The binder covers a largely hydrophobic surface on a type II toxin-antitoxin system PemK/MazF family toxin from Chloroflexota: an exposed β-strand edge with nonpolar patches on either side. All structures and binding effects here are model predictions, not experimental findings.

The target sequence: MSPRPWHPQRGEVVLVRFPFLEIGGWVRVKPRPAVVVSGPVIHEQTADVLIAAISSRPTSRPLPTDYQIPYDTPEARAAGLKKTSWVKASNLATVPRAAVARRLGHLTAGGLRTVDDRLRLALGLG

The starting 74-residue minibinder: EEEEDDDDDDDIRRRARRKLRRILRYLGLRRDDVRYRIVPVRLRKIGGDTYYYLTIIINVNGNPIYIIIIIRAQ

Folding the sequences together gives this model.
Amino acid sequence: MSPRPWHPQRGEVVLVRFPFLEIGGWVRVKPRPAVVVSGPVIHEQTADVLIAAISSRPTSRPLPTDYQIPYDTPEARAAGLKKTSWVKASNLATVPRAAVARRLGHLTAGGLRTVDDRLRLALGLG
Amino acid sequence: EEEEDDDDDDDIRRRARRKLRRILRYLGLRRDDVRYRIVPVRLRKIGGDTYYYLTIIINVNGNPIYIIIIIRAQ
Repeated sequence: MSPRPWHPQRGEVVLVRFPFLEIGGWVRVKPRPAVVVSGPVIHEQTADVLIAAISSRPTSRPLPTDYQIPYDTPEARAAGLKKTSWVKASNLATVPRAAVARRLGHLTAGGLRTVDDRLRLALGLG
Repeated sequence: EEEEDDDDDDDIRRRARRKLRRILRYLGLRRDDVRYRIVPVRLRKIGGDTYYYLTIIINVNGNPIYIIIIIRAQ
């Protein structure tokens, strides 16, 4: 069986390399998890992927748009997440497809529907 | 009234606005219904390539939404 490069698909959880400003003024790329929220319209017409950031750092000020994925649940395991994590629907990025380093897993269908609702809430869509 | 930035910065801003329009359309947001601010471009190197990224801050009902646009230089 030949391995094939995978293409990001909506609902997949991926590691994405983002440039970060480091001490000393030069940049070290640090991979961060994110969920793909763009679909074929974007992927067929551009070289970009729209993602929502995933954070494992608890916040004292949670947003109603955050979607928590607790550690050691079926969804966390399907998503390849090793810590309690939050999908930050208010923190989006358009990244080049080449910046997607690898796939960690995917959300469940129910989890992706929840993320869709949180995106609509964050963007003020009914 | 002030002189424009360097040629690369002008090109990067134009490409970023084009991507922003496409993303807003994909998300169902009308340009006339959103107010946004572009936070300055940052230059980064990844694997021998140079990337610019811009943070777009959109206010929706008093809450900020952050959209990061990443553009490969050249």

The binder's third strand pairs with that edge, using the backbones of Tyr66, Ile68 and Ile70 to hydrogen-bond to target Ser90, Leu92 and Thr94. Its helix lays Ile23, Tyr26 and Leu27 over target Leu50, while its first two strands reach target Pro19. Each mutant is made from the best design so far, the reference, and compared with it.

The predicted verdict on L27W with Y66M is reduced binding, so neither is kept. Binder Leu27 sits against target Leu50 and Leu123, and binder Tyr66 takes part in the strand pairing. The mutant cannot be placed reliably on the target. Tryptophan may be too bulky for the leucine's spot, but the two mutations cannot be separated.

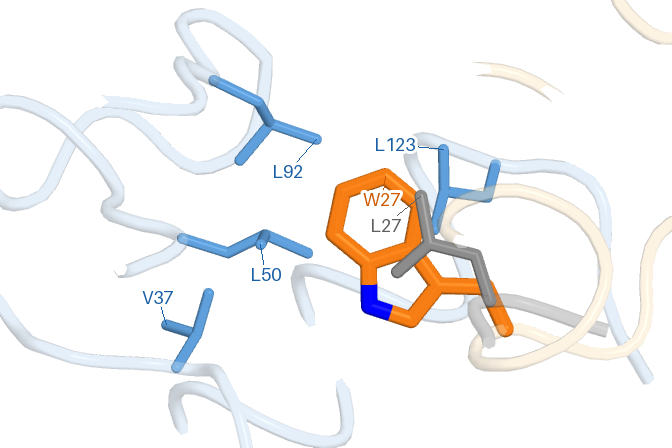
L27W beside target Val37, Leu50, Leu92 and Leu123, with the old side chain gray, the new one orange and target residues blue. These views use one predicted model apiece and draw its polar contacts as dashes; the text goes by what most predictions agree on, which may be fewer bonds.

In this model, P40E with L43R appears to leave the binder better at binding the target, and the pair becomes the reference. Neither first-strand position had a steady contact; now Glu40 grazes target Gly25 and Arg43 still has none. Elsewhere, binder Ile23 gains contact with target Thr94. Removing a proline might regularize the strand, though the contacts explain little.

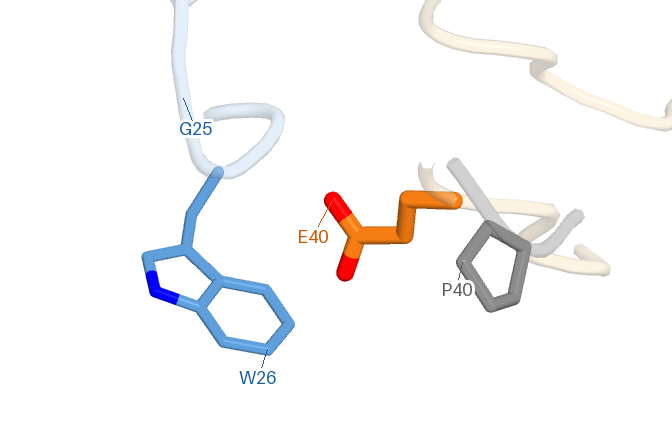
P40E with target Gly25 and Trp26.

Y53A comes back with predicted affinity up and is carried forward. Tyr53, on the binder's second strand, lay against target Pro19 and Phe20, whereas alanine makes no lasting contact. Losing contacts does not explain a gain; perhaps the large ring hindered its neighbors from settling onto the target.

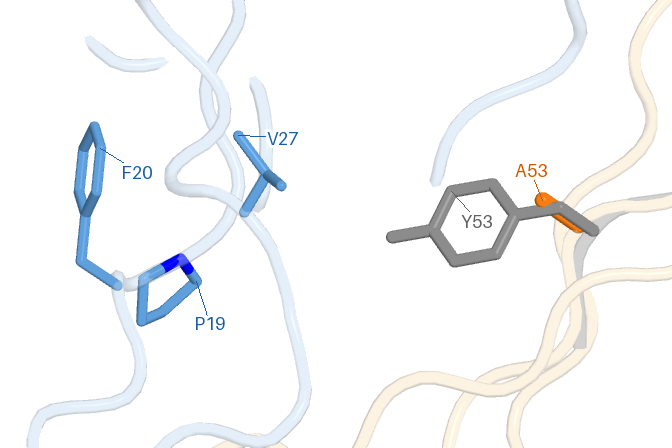
Y53A with target Pro19, Phe20 and Val27.

The verdict on I68F with I69M is weaker predicted binding, and the reference stands. Both lie in the pairing strand. Phe68 keeps the backbone bonds and the contact with target Ala93, adding target Leu21 and Asn91. Met69 rests on target Thr94, which isoleucine only brushed, and binder Ala53 picks up target Trp26. The extra contacts bring no net benefit, possibly because two β-branched residues, which favor strand geometry, are lost.

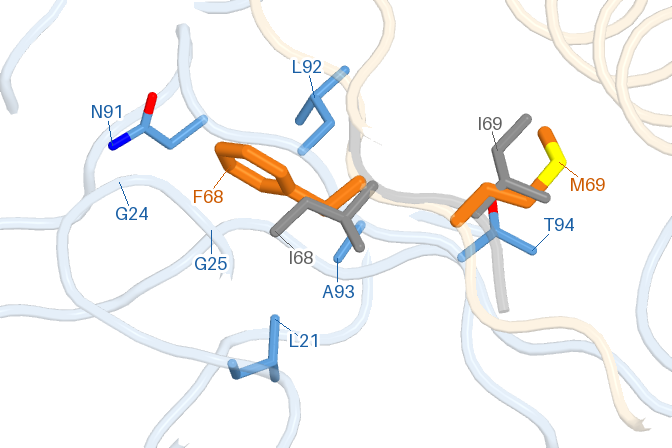
I68F and I69M with target Leu21, Asn91, Ala93 and Thr94.

In this model, Y26F appears to leave the binder far worse at binding, and it is discarded. Binder Tyr26 nestles against target Ser38, Ile42 and Leu50 and hydrogen-bonds to the backbone of target Val37 and Gly39. With phenylalanine, no dependable complex emerges. Only the hydroxyl is removed, which suggests that its hydrogen bonds anchor the helix.

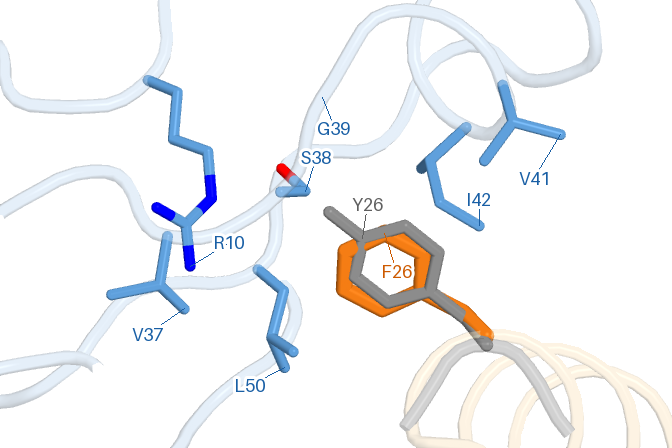
Y26F with target Val37, Ser38, Gly39, Ile42 and Leu50.

For K19R with I68Y, predicted affinity is sharply down, and both are dropped. Lys19 on the binder's helix formed a salt bridge with target Asp48, and binder Ile68 lay over target Ala93. The mutant's placement is uncertain. Arginine preserves the charge, so I suspect the aromatic ring at position 68, although either mutation could be responsible.

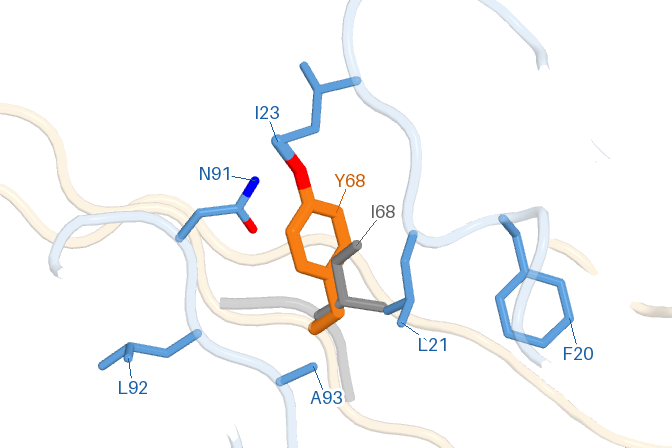
I68Y with target Phe20, Leu21, Asn91 and Ala93.

The computed verdict on Y26D is greatly reduced binding, so the tyrosine stays. No convincing binding mode is found. Aspartate is short and charged, and probably can neither cover target Ile42 and Leu50 nor reach the backbone groups that the hydroxyl engaged.

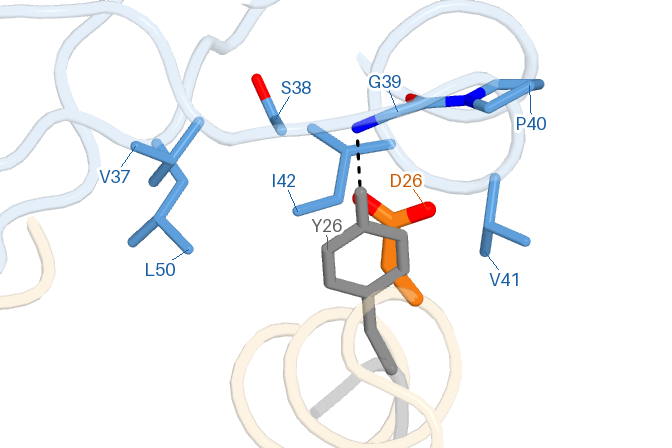
Y26D with target Val37, Gly39, Ile42 and Leu50.

As modelled, I68S with I69S leaves the binder worse at binding and is not kept. Ser68 retains the strand pairing and the contact with target Ala93, and Ser69 skims target Thr94 as before. Across the interface, however, binder Tyr26 loses its hydrogen bond to target Val37. Serine favors strands less than isoleucine and buries less surface, so the pair may loosen the fold.

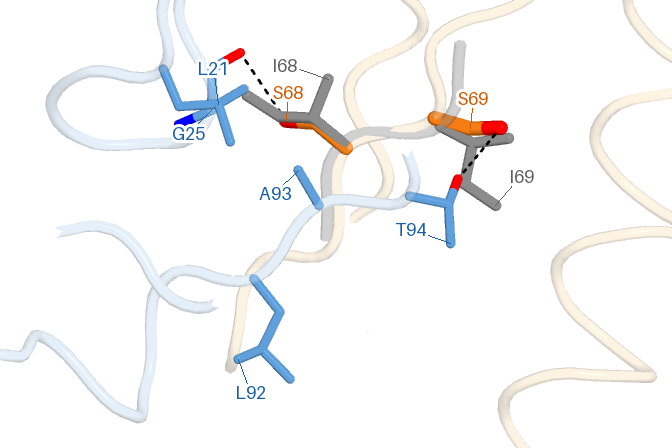
I68S and I69S with target Leu92, Ala93 and Thr94.

Y26Q with I46L returns with predicted affinity far down, leaving the reference unchanged. Ile46, on the binder's first strand, touched target Phe18 and Pro19, but the mutant gives no trustworthy arrangement in which to read new contacts. Glutamine offers hydrogen bonds without a rigid ring, and the single mutants at binder position 26 make the lost tyrosine the likelier cause.

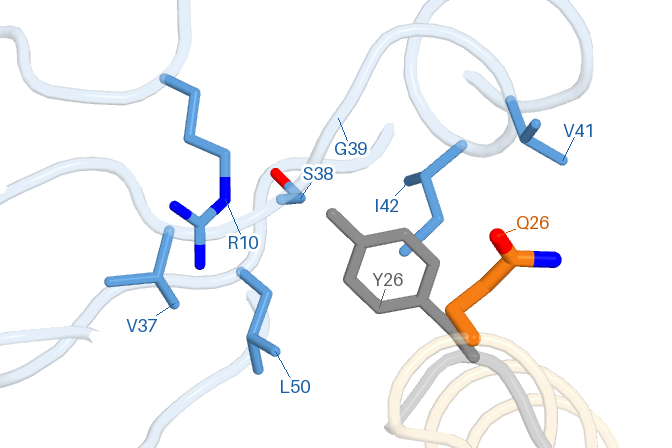
Y26Q with target Val37, Ser38, Gly39 and Ile42.

The verdict on N61Y with I67P is much weaker predicted binding, and neither survives. Asn61, in a binder loop, only brushed target Gly124, while binder Ile67 leaned on target Leu92. The mutant does not dock with any certainty. Proline lacks an amide hydrogen and could distort the middle of the pairing strand, though the loop mutation may contribute.

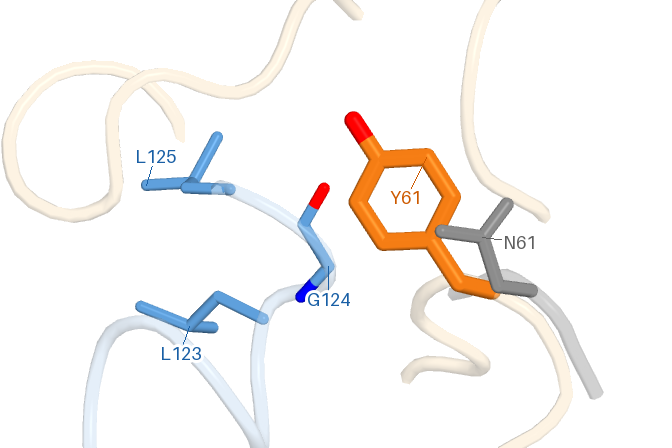
N61Y, laid onto the earlier design's pose, with target Leu123, Gly124 and Leu125.

In this model, I68T appears to improve binding, and it joins the reference. Threonine makes the same backbone bonds to target Leu92 and Thr94 and the same contact with target Ala93, so the contacts do not account for the gain. It remains β-branched while being smaller and more polar, which may suit a tight or partly exposed site.

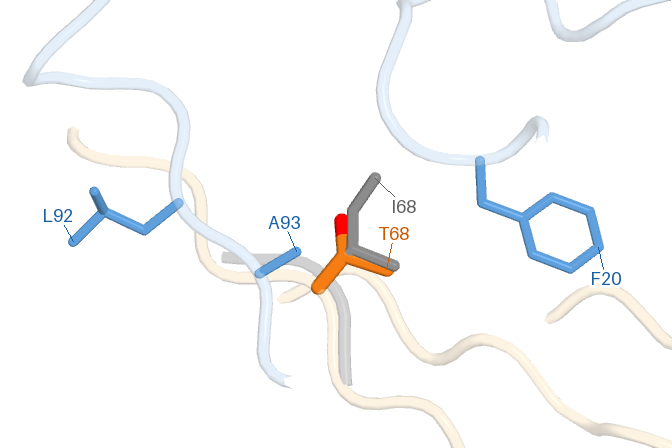
I68T with target Phe20, Leu92 and Ala93.

I46L with I65V sends predicted affinity up, and both are retained. Binder Leu46 adds target Arg17 to the existing contact with Phe18. Val65, early in the pairing strand, keeps target Ser90, Ala122 and Leu123 and adds Leu92, while binder Lys19 loses its packing against target Asp48. Either mutation could be refining the fit.

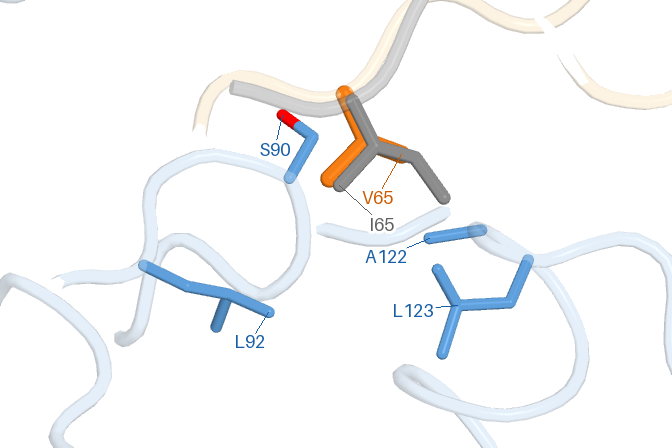
I65V with target Ser90, Leu92, Ala122 and Leu123.

The predicted verdict on G28N is reduced binding, so glycine remains. In the loop after the binder's helix, either residue makes only glancing contact with target Leu125, but binder Arg22 now loses target Ile42. Glycine's backbone freedom may let the helix end in a way that keeps it seated.

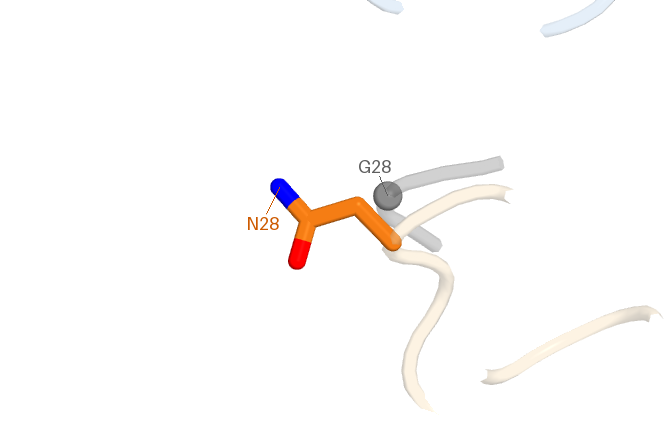
G28N, with no target residue close enough to be drawn.

In this model, Y51F with V65I appears to weaken binding, and the reference holds. Position 51, on the binder's second strand, touches target Phe18 with or without its hydroxyl. Restoring binder Ile65 forfeits the contact with target Leu92. That fits a preference for valine, although neither comparison isolates it.

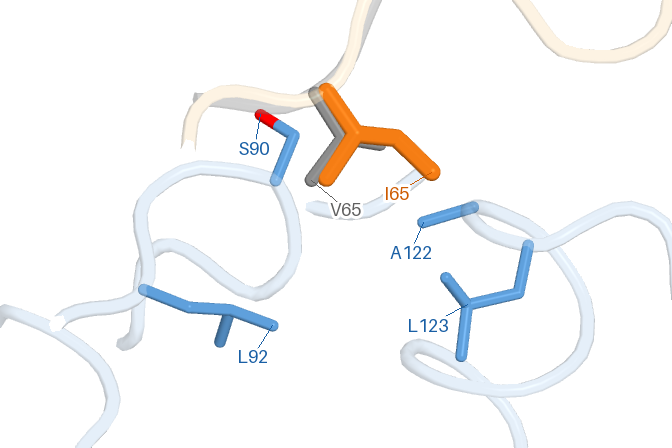
V65I with target Ser90, Leu92, Ala122 and Leu123.

For R44F, predicted affinity is up, and the mutant becomes the reference. On the binder's first strand, Arg44 reached only target Pro19; Phe44 also covers target Val27 and Val29. This nonpolar patch plausibly suits a ring better than a charge. Nearby contacts shift too: binder Arg42 gains target Val27, and target Phe18 trades binder Leu46 and Tyr51 for Thr68.

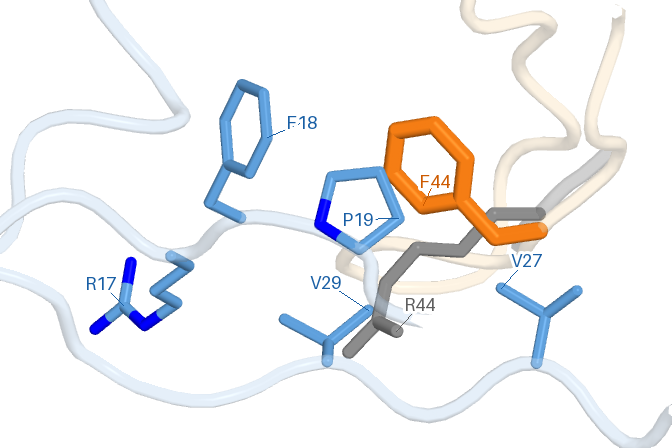
R44F with target Pro19, Val27 and Val29.

The verdict on Y66S is essentially unchanged predicted binding, and it is not adopted. Serine makes the same backbone bonds to target Ser90 and Leu92, although binder Ile70 slips off target Phe18. Position 66 seems to contribute mainly through its main chain.

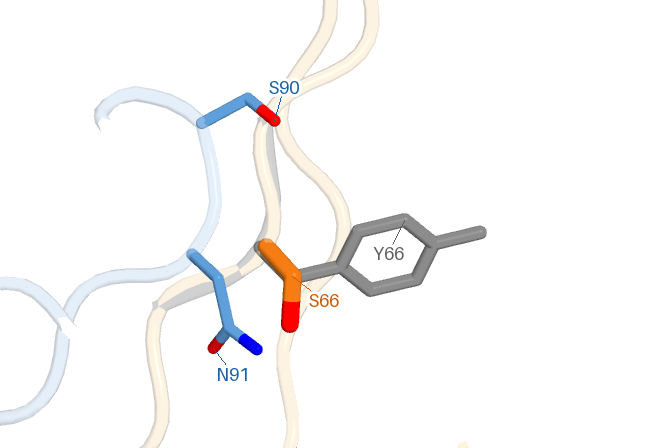
Y66S with target Ser90 and Asn91.

As modelled, K45Y leaves the binder no better or worse at binding, so lysine stays. Either side chain at this first-strand position scarcely reaches target Val29, and binder Ile70 again loses target Phe18. A ring presumably adds little where it has so little to rest on.

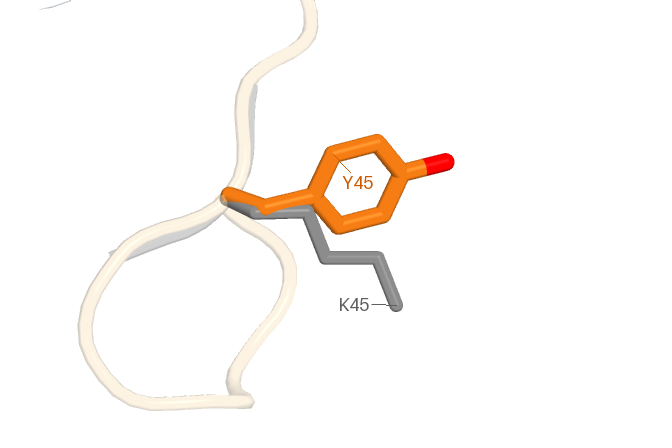
K45Y, with no target residue near enough to be shown.

The combination T50D, P64E, I67V and I70F comes back with predicted affinity up and is carried forward. Binder Phe70 keeps the backbone bond to target Thr94 and the contacts with Phe18, Val95 and Pro96, and extends to target Pro19 and Ala99. As before, binder position 50 has no steady partner, 64 grazes target Ser90 and 67 rests on target Leu92. Binder Asn61 gains hydrogen bonds to the backbone of target Leu123 and Gly124, and binder Asn63 to that of target Leu121, while binder Val65 loses target Leu123. The ring's wider reach and the new bonds may both help, but no single mutation can take the credit.

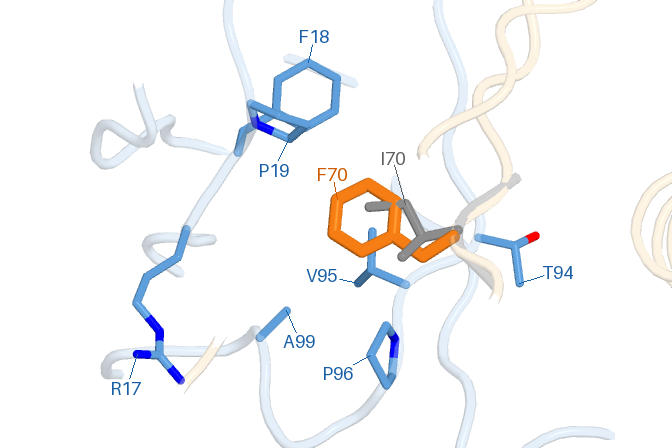
I70F with target Phe18, Pro19, Val95, Pro96 and Ala99.

The computed verdict on R42P with T68S is reduced binding, and neither is kept. Binder Pro42 keeps target Val27 and adds Leu21, but loses arginine's hydrogen bond to the backbone of target Pro19. Binder Ser68 preserves threonine's contacts. Target Leu123 regains binder Val65 but loses its bond to binder Asn61. The missing hydrogen bonds, a proline within a strand, or the loss of β-branching could each be the cost.

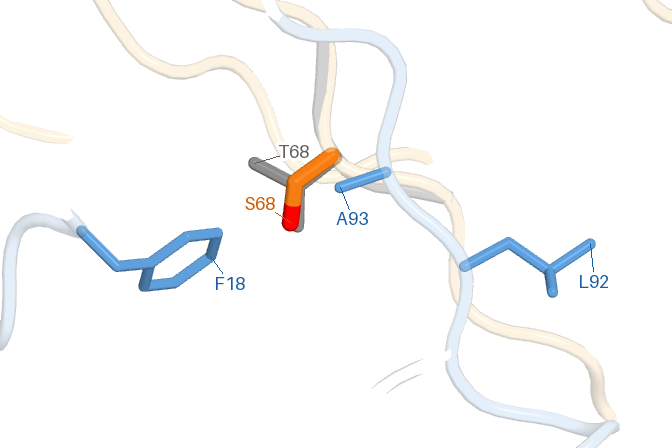
T68S with target Phe18, Leu92 and Ala93.

The best design overall carries P40E, L43R, R44F, I46L, T50D, Y53A, P64E, I65V, I67V, I68T and I70F. It is predicted to bind far better than the starting design, and its interface is modelled with confidence.

Its sequence: EEEEDDDDDDDIRRRARRKLRRILRYLGLRRDDVRYRIVEVRRFKLGGDDYYALTIIINVNGNEVYVTIFIRAQ

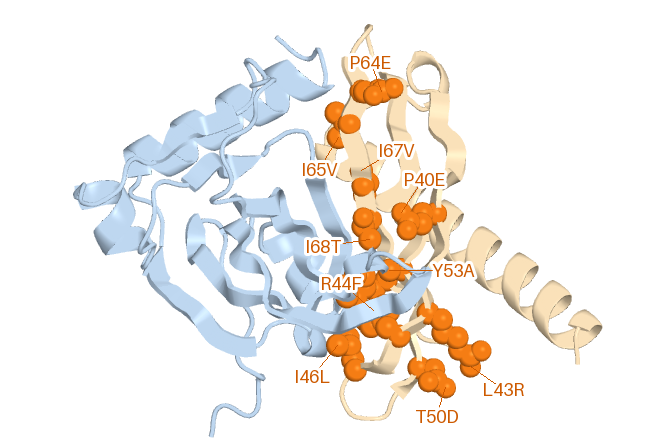
The whole final complex, with the target pale blue, the binder pale orange and side chains that differ from the start as orange spheres.

For this target, the predictions favor a binder strand paired with target Ser90, Leu92 and Thr94, beside a helix whose Ile23 and Leu27 cover target Leu50. The clearest requirement is binder Tyr26, with a ring for packing and a hydroxyl for the target backbone. Along the binder's strand they favor threonine at 68 and tolerate serine at 66. Valines at 65 and 67 and phenylalanine at 70 belong to favored combinations, and binder Asn61 and Asn63 hydrogen-bond to the backbone near the target's C-terminus. Around target Pro19, the preference is for phenylalanine at binder position 44 and a small residue at 53, with binder Arg42 supplying a hydrogen bond.

The predictions argue against replacing binder Tyr26 or Gly28. Less directly, since these came in pairs, they disfavor tryptophan at binder position 27, aromatics or serine at 68, and prolines introduced into the strands that meet the target.